Q: The target is a lipoprotein antigen from Actinomycetes: MRKPWLVLAVASAAAAACASCSSESPAAPVPEGGLAAGTAHITIDGRDGGTTHQVRCTSQGFSTDIQTGDPDSGVSALVSNGDELSAQSVAIRNLAGFTGNYNAGLGEPDAEVSMIGPTFVITGTATGFRTDAASFTTDGKFTLRVAC

The starting design is an 81-residue minibinder: SIEEIIEALEELFEDADEDLTEDDIDEFMEVLKENGVEEEDALLIRHNLKNVRFFYAQEAYYYHIDDNKKKILKYIEKYMQ

This is the structural model for those sequences.
């Protein structure tokens, strides 16, 4: 006789599987015109360039390097947030049949940058070529939205 | 000096007739750094050099190389002042 400890009460709780609804959105609702984090979308001359969930953003100093899509089809952009939010460069790679660049400070009208919540909205005109007419220079008016 | 950078850029584009590799770009970025180019300006130049590589992949290189080289030279001259 030493230990009267043989009391294991097997209480069958009605186990509510507490559905841990990990699908709940912990962040604030996305404002109209914005995108979920890690999403980018582009249009070029009103043509849909697609939506991608391949988004990488890297900040260094006042600059943010934005890479969307794949090496063969995507956008590379540099945005500065020193005194004002501005786009320094936007390179479009084979989206909506267009490849081209916008570069600030080379005499062209500046691209415009704004925010809808955490989403960058970058509009401007890139110069490049259409895939079906690669020997001809043409402009492409772009609207890029990126949520890092 | 800016002359060192311009000479390196001319070499880069001359040797890149067949391909402009990441290693070539990285070597040029070291030239920029050694010559006192600010990090923000160097990032812009790198971004433009990577875009030139894409023109090779689309067989558009021949038609657009001179315009792209002139653009990069303008950045170098502007941001090294």
């Amino acid at each position: 006789m030493r230990k009267p400890w043989l009391v294991l009460a097997v209480a069958s709780a009605a186990a509510a599987a507490c559905a841990s609804c990990s699908s709940e959105s912990p962040a604030a609702p996305v404002p109209e015109g914005g995108l979920a984090a890690g999403t980018a979308h582009i249009t070029i001359d009103g043509r849909d360039g697609g939506t991608t969930h391949q988004v990488r953003c890297t900040s260094q100093g006042f600059s943010t390097d934005i890479q969307t899509g794949d090496p063969d089809s995507g956008v590379s952009a540099l945005v500065s947030n020193g005194d004002e939010l501005s786009a320094q460069s936007v390179a479009i790679r084979n989206l909506a049949g267009f490849t081209g660049n916008y570069n600030a400070g080379l005499g062209e009208p500046d691209a415009e940058v704004s925010m809808i919540g955490p989403t960058f909205v970058i509009t401007g005109t890139a110069t490049g070529f259409r895939t079906d007419a690669a020997s001809f220079t043409t402009d492409g008016k772009f609207t890029l939205r990126v949520a890092c | 000096s800016i002359e060192e950078i311009i000479e390196a850029l001319e070499e880069l584009f001359e040797d890149a007739d067949e391909d402009l590799t990441e290693d070539d770009i990285d070597e040029f970025m070291e030239v920029l750094k050694e010559n006192g180019v600010e990090e923000e300006d160097a990032l812009l130049i790198r971004h433009n050099l990577k875009n030139v590589r894409f023109f090779y992949a689309q067989e558009a290189y021949y038609y657009h190389i001179d315009d792209n080289k002139k653009k990069i030279l303008k950045y170098i001259e502007k941001y090294m002042q």

How does it sit on the target?

A: The prediction finds no definite placement for it. All structures and binding changes here come from computer modelling, not measurement.

Q: Which way does the binder edit set L44A+F54D+F55M+K78Q shift affinity?

A: Neither way; predicted affinity is about the same. With three edits in helix 3 and one in helix 4, the binder still has no settled position, so the starting design remains the template for further edits.

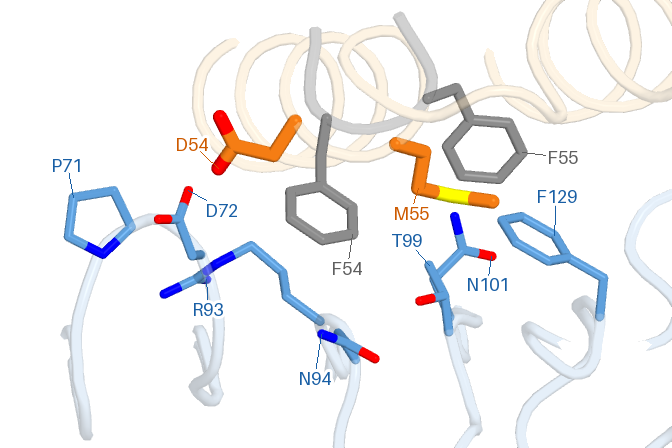
F54D and F55M near target D72, R93, T99 and F129, with old side chains gray, new ones orange and target residues blue. Here and below, any dashes link polar atoms that lie close in one sampled model; only those that persist from model to model count as bonds in the text.

Q: Is D67R an upgrade?

A: Yes, a large predicted upgrade, and it becomes the template. The binder now docks, with R67 in helix 4 hydrogen-bonding to target N101 and the backbone of target T127, against which it also rests. Arginine's reach and hydrogen-bond donors probably suit this polar patch better than a short acid.

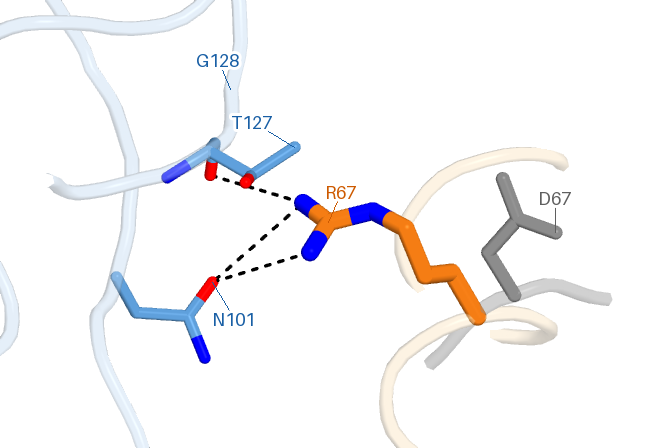
D67R beside target N101, T127 and G128.

Q: What is the verdict on E40F: tighter, looser or the same?

A: Much looser, as modelled. E40 in helix 3 lies against target F62 and hydrogen-bonds to its backbone and to target S63. Phenylalanine can form neither bond, which may be why the binder no longer docks convincingly.

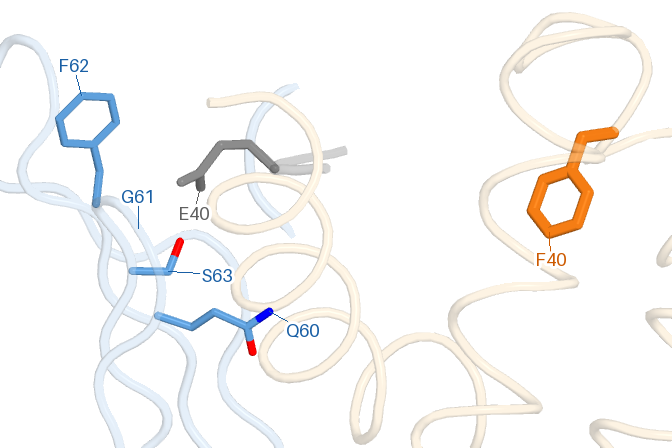
E40F laid onto the template's pose, near target Q60, F62 and S63.

Q: Where does K71N move affinity?

A: Downward; affinity likely drops. K71 in helix 4 hydrogen-bonds to target N103 and touches both it and target L106. The shorter asparagine keeps only the L106 contact, suggesting that reach matters. Farther off, binder E40 loses its hold on target F62.

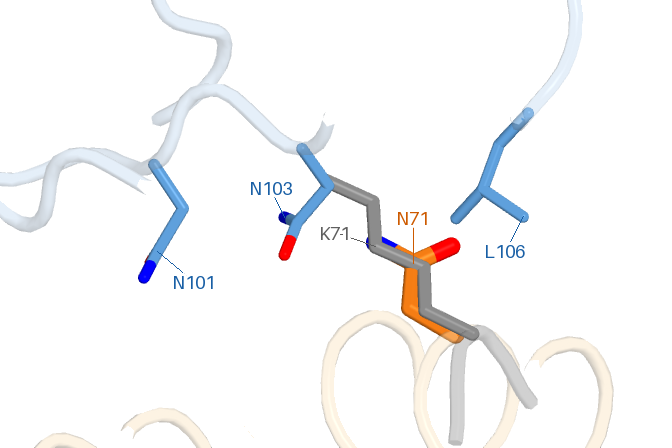
K71N beside target N101, N103 and L106.

Q: Does F55Y count as an upgrade?

A: No, a predicted downgrade. F55 in helix 3 nestles against target T99 and F129, whereas tyrosine only grazes target D72, and binder R53 comes near the like-charged target R93. The added hydroxyl seems to fit poorly where the plain ring sits.

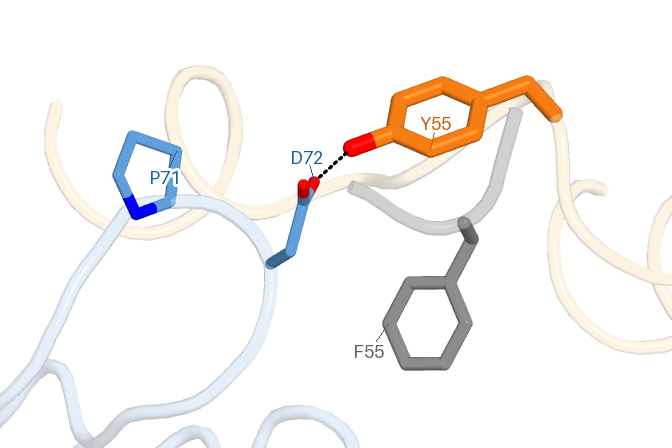
F55Y near target P71 and D72, with the old binder laid onto the new pose.

Q: Tighter, looser or the same with I5V?

A: Tighter, by prediction, so I5V joins D67R in the template. Neither side chain at this helix 1 position makes lasting contact with the target, so the contacts do not explain the gain.

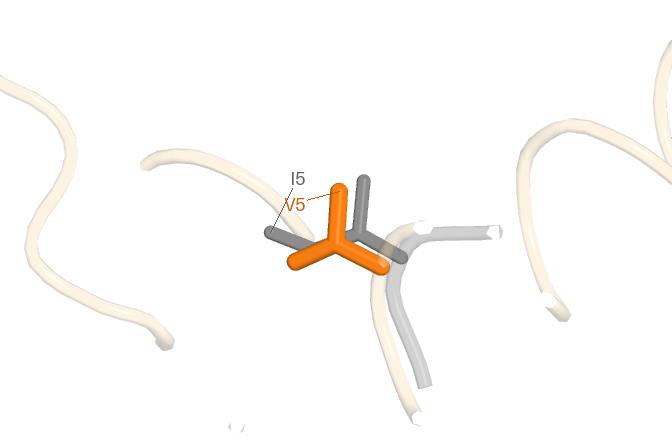
I5V, with no target residue close enough to draw.

Q: In which direction does E40L shift affinity?

A: Downward; affinity likely drops sharply. Leucine cannot supply glutamate's hydrogen bonds to target S63 and the F62 backbone, and the binder's placement becomes uncertain. As with phenylalanine, a hydrophobic side chain appears to be no substitute.

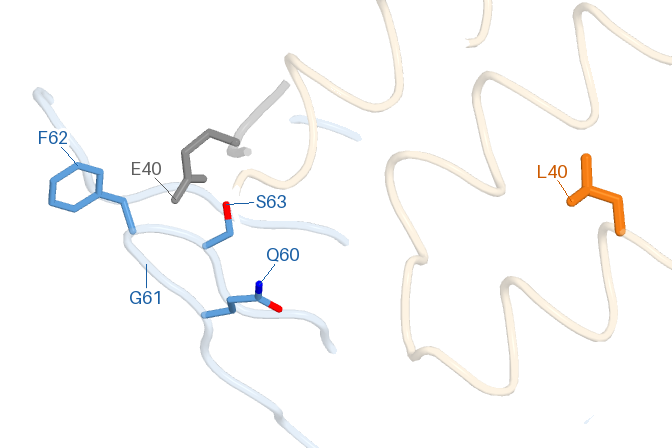
E40L laid onto the template's pose, near target Q60, F62 and S63.

Q: Is L44Q an upgrade?

A: No, a large predicted downgrade. L44 in helix 3 sits against target L78 and Q88. Glutamine keeps Q88 and bonds to its backbone but gives up L78, while binder N48 loses its bond to target S89. In this template, the new bond apparently cannot repay those losses.

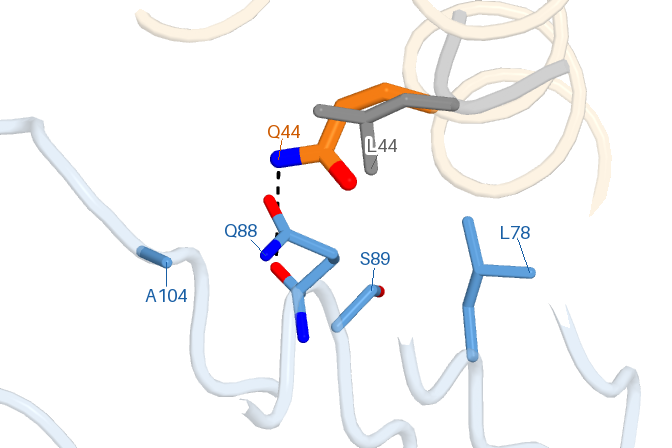
L44Q among target L78, Q88, S89 and A104.

Q: What is the verdict on E40P+F55H+R67A+K74R?

A: Much looser binding is expected. R74 gains a bond to the backbone of target L106, but binder positions 40, 55 and 67 all lose steady contact with the target. Proline may also disturb helix 3, though the blame cannot be assigned to one edit.

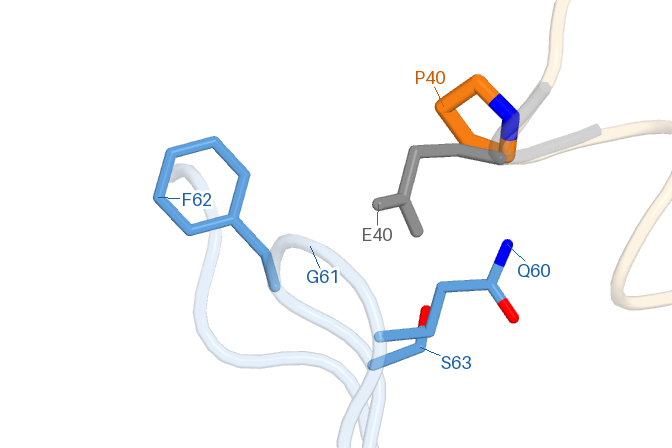
E40P near target Q60, F62 and S63.

Q: Which way does E40L+F54D+Y61L+Q81N take affinity?

A: Far downward in the prediction, with no reliable docking. In the template, F54 touches target D72, R93 and T99, the loop residue Y61 touches target F129 and A134, and Q81 has no steady partner. E40L alone already unseats the binder, so the other edits are hard to judge.

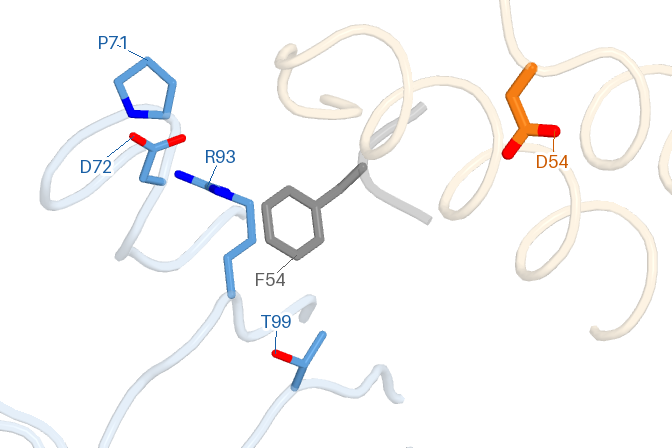
F54D laid onto the template's pose, near target D72, R93 and T99.

Q: Would F54Q be an upgrade?

A: No, a modelled downgrade. Of the ring's target partners, D72, R93 and T99, glutamine retains only R93. A broad aromatic face probably covers this patch better than a narrow polar side chain.

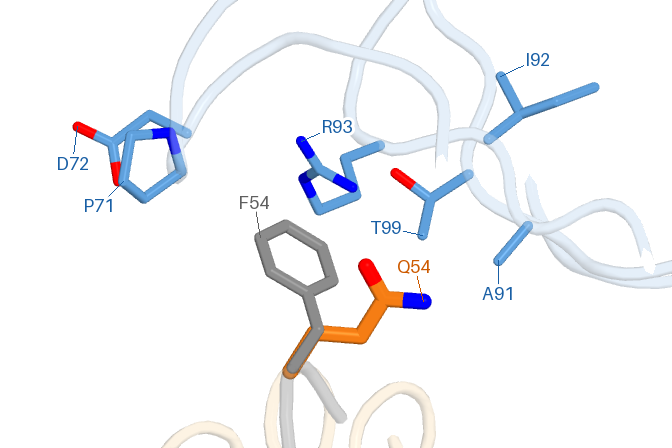
F54Q beside target D72, R93 and T99.

Q: Is binding tighter, looser or the same with N51G+F54K+F55L+Y61W?

A: Much looser, by prediction. G51 loses contact with target A91, K54 puts a positive charge beside target R93, and W61 loses target F129 and A134, although L55 still touches F129. Repulsion and lost packing may both contribute.

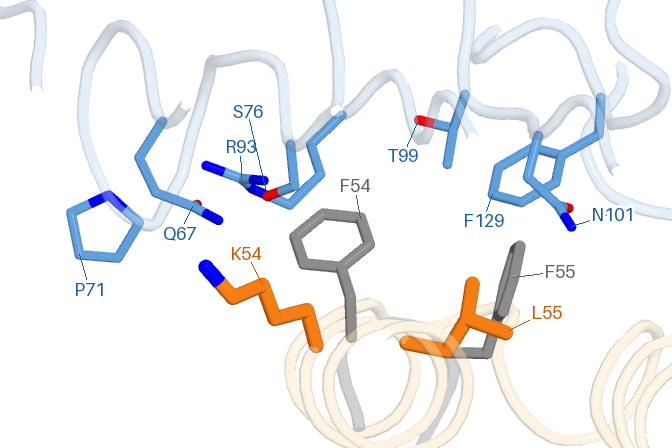
F54K and F55L near target R93, T99 and F129.

Q: How does I6L+E39L+L44Q+N48M shift affinity?

A: Upward; affinity likely rises greatly, and all four edits enter the template. L39 trades a hydrogen bond to target Q60 for packing against it. M48 lies against target N103, replacing asparagine's bonds to target S89 and N103. Q44 bonds to the target Q88 backbone, and L6 stays off the interface. Elsewhere, binder N51 and Q58 gain bonds to target N101 and N94, respectively.

L44Q is harmful alone, so its effect may depend on its neighbors, or the other edits may outweigh it. No single edit can take the credit.

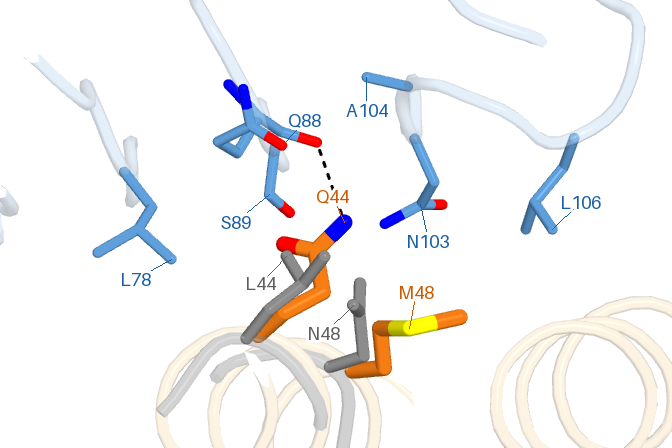
L44Q and N48M among target L78, Q88, S89 and N103.

Q: Is N51D an upgrade?

A: No, more of a sidegrade in predicted binding, so the template keeps N51. Both side chains touch and hydrogen-bond to target N101 from helix 3, which suggests that either small polar group serves.

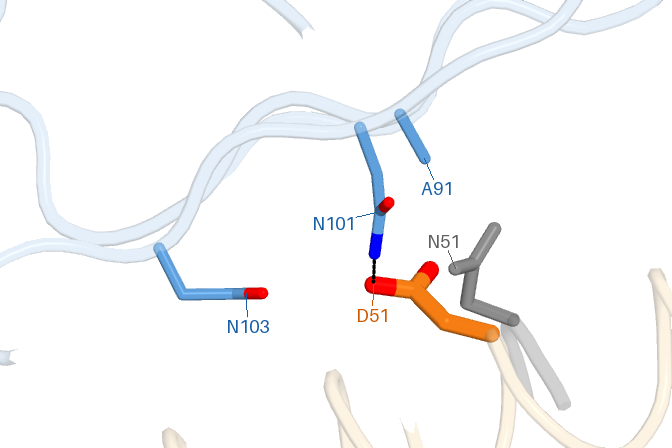
N51D beside target A91, N101 and N103.

Q: What is the verdict on F54Q in this template?

A: Looser, as computed. Glutamine again keeps target R93 but loses D72 and T99, and the bonds from binder N51 and Q58 to target N101 and N94 also disappear. The preference for the ring holds in both backgrounds.

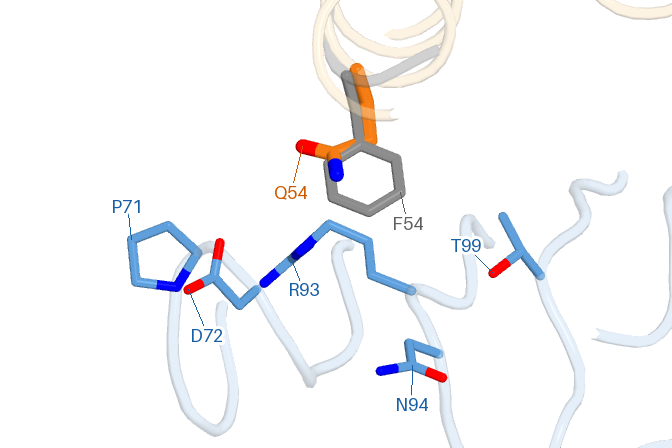
F54Q near target D72, R93, N94 and T99.

Q: Which way does Y75F move affinity?

A: Neither way; affinity is likely about unchanged, and Y75 stays. Either ring rests on target L106 from helix 4, so the hydroxyl seems dispensable.

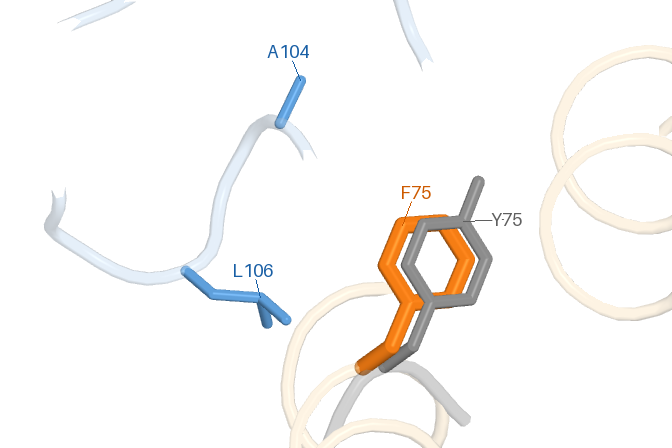
Y75F beside target A104 and L106.

Q: Which design is best overall?

A: The one carrying I5V+I6L+E39L+L44Q+N48M+D67R, which has a confidently modelled interface and far better predicted binding than the start: SIEEVLEALEELFEDADEDLTEDDIDEFMEVLKENGVELEDALQIRHMLKNVRFFYAQEAYYYHIDRNKKKILKYIEKYMQ

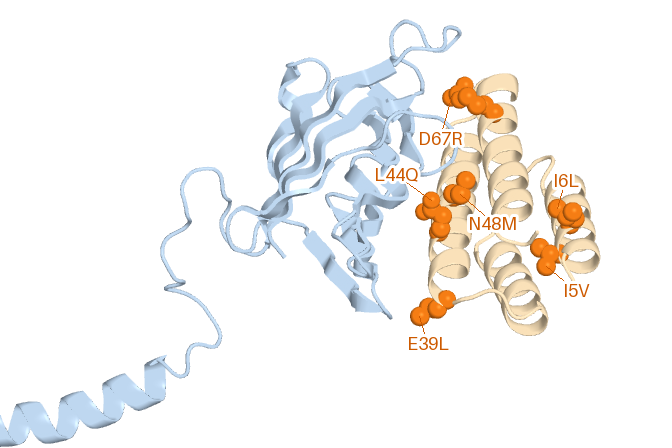
The whole final complex, with the target pale blue, the binder pale orange and side chains that differ from the start as orange spheres.

Q: What does this target want from a binder?

A: The predictions favor helices 3 and 4 lying against the target's strands and adjoining loops. On helix 3, they favor glutamate at 40 for hydrogen bonds to target F62 and S63, and phenylalanines at 54 and 55 to cover the area around target R93 and T99. L39, Q44 and M48 are supported only as a set, together with L6.

On helix 4, they favor long, positive side chains: R67 against target T127, and K71 bonding to target N103 and, in the best design, forming a salt bridge with target E108. Binder position 51 accepts asparagine or aspartate, 75 accepts tyrosine or phenylalanine, and valine at 5 helps for no evident reason.

They disfavor hydrophobic replacements at 40, glutamine at 54, tyrosine at 55, the shorter asparagine at 71, and L44Q on its own.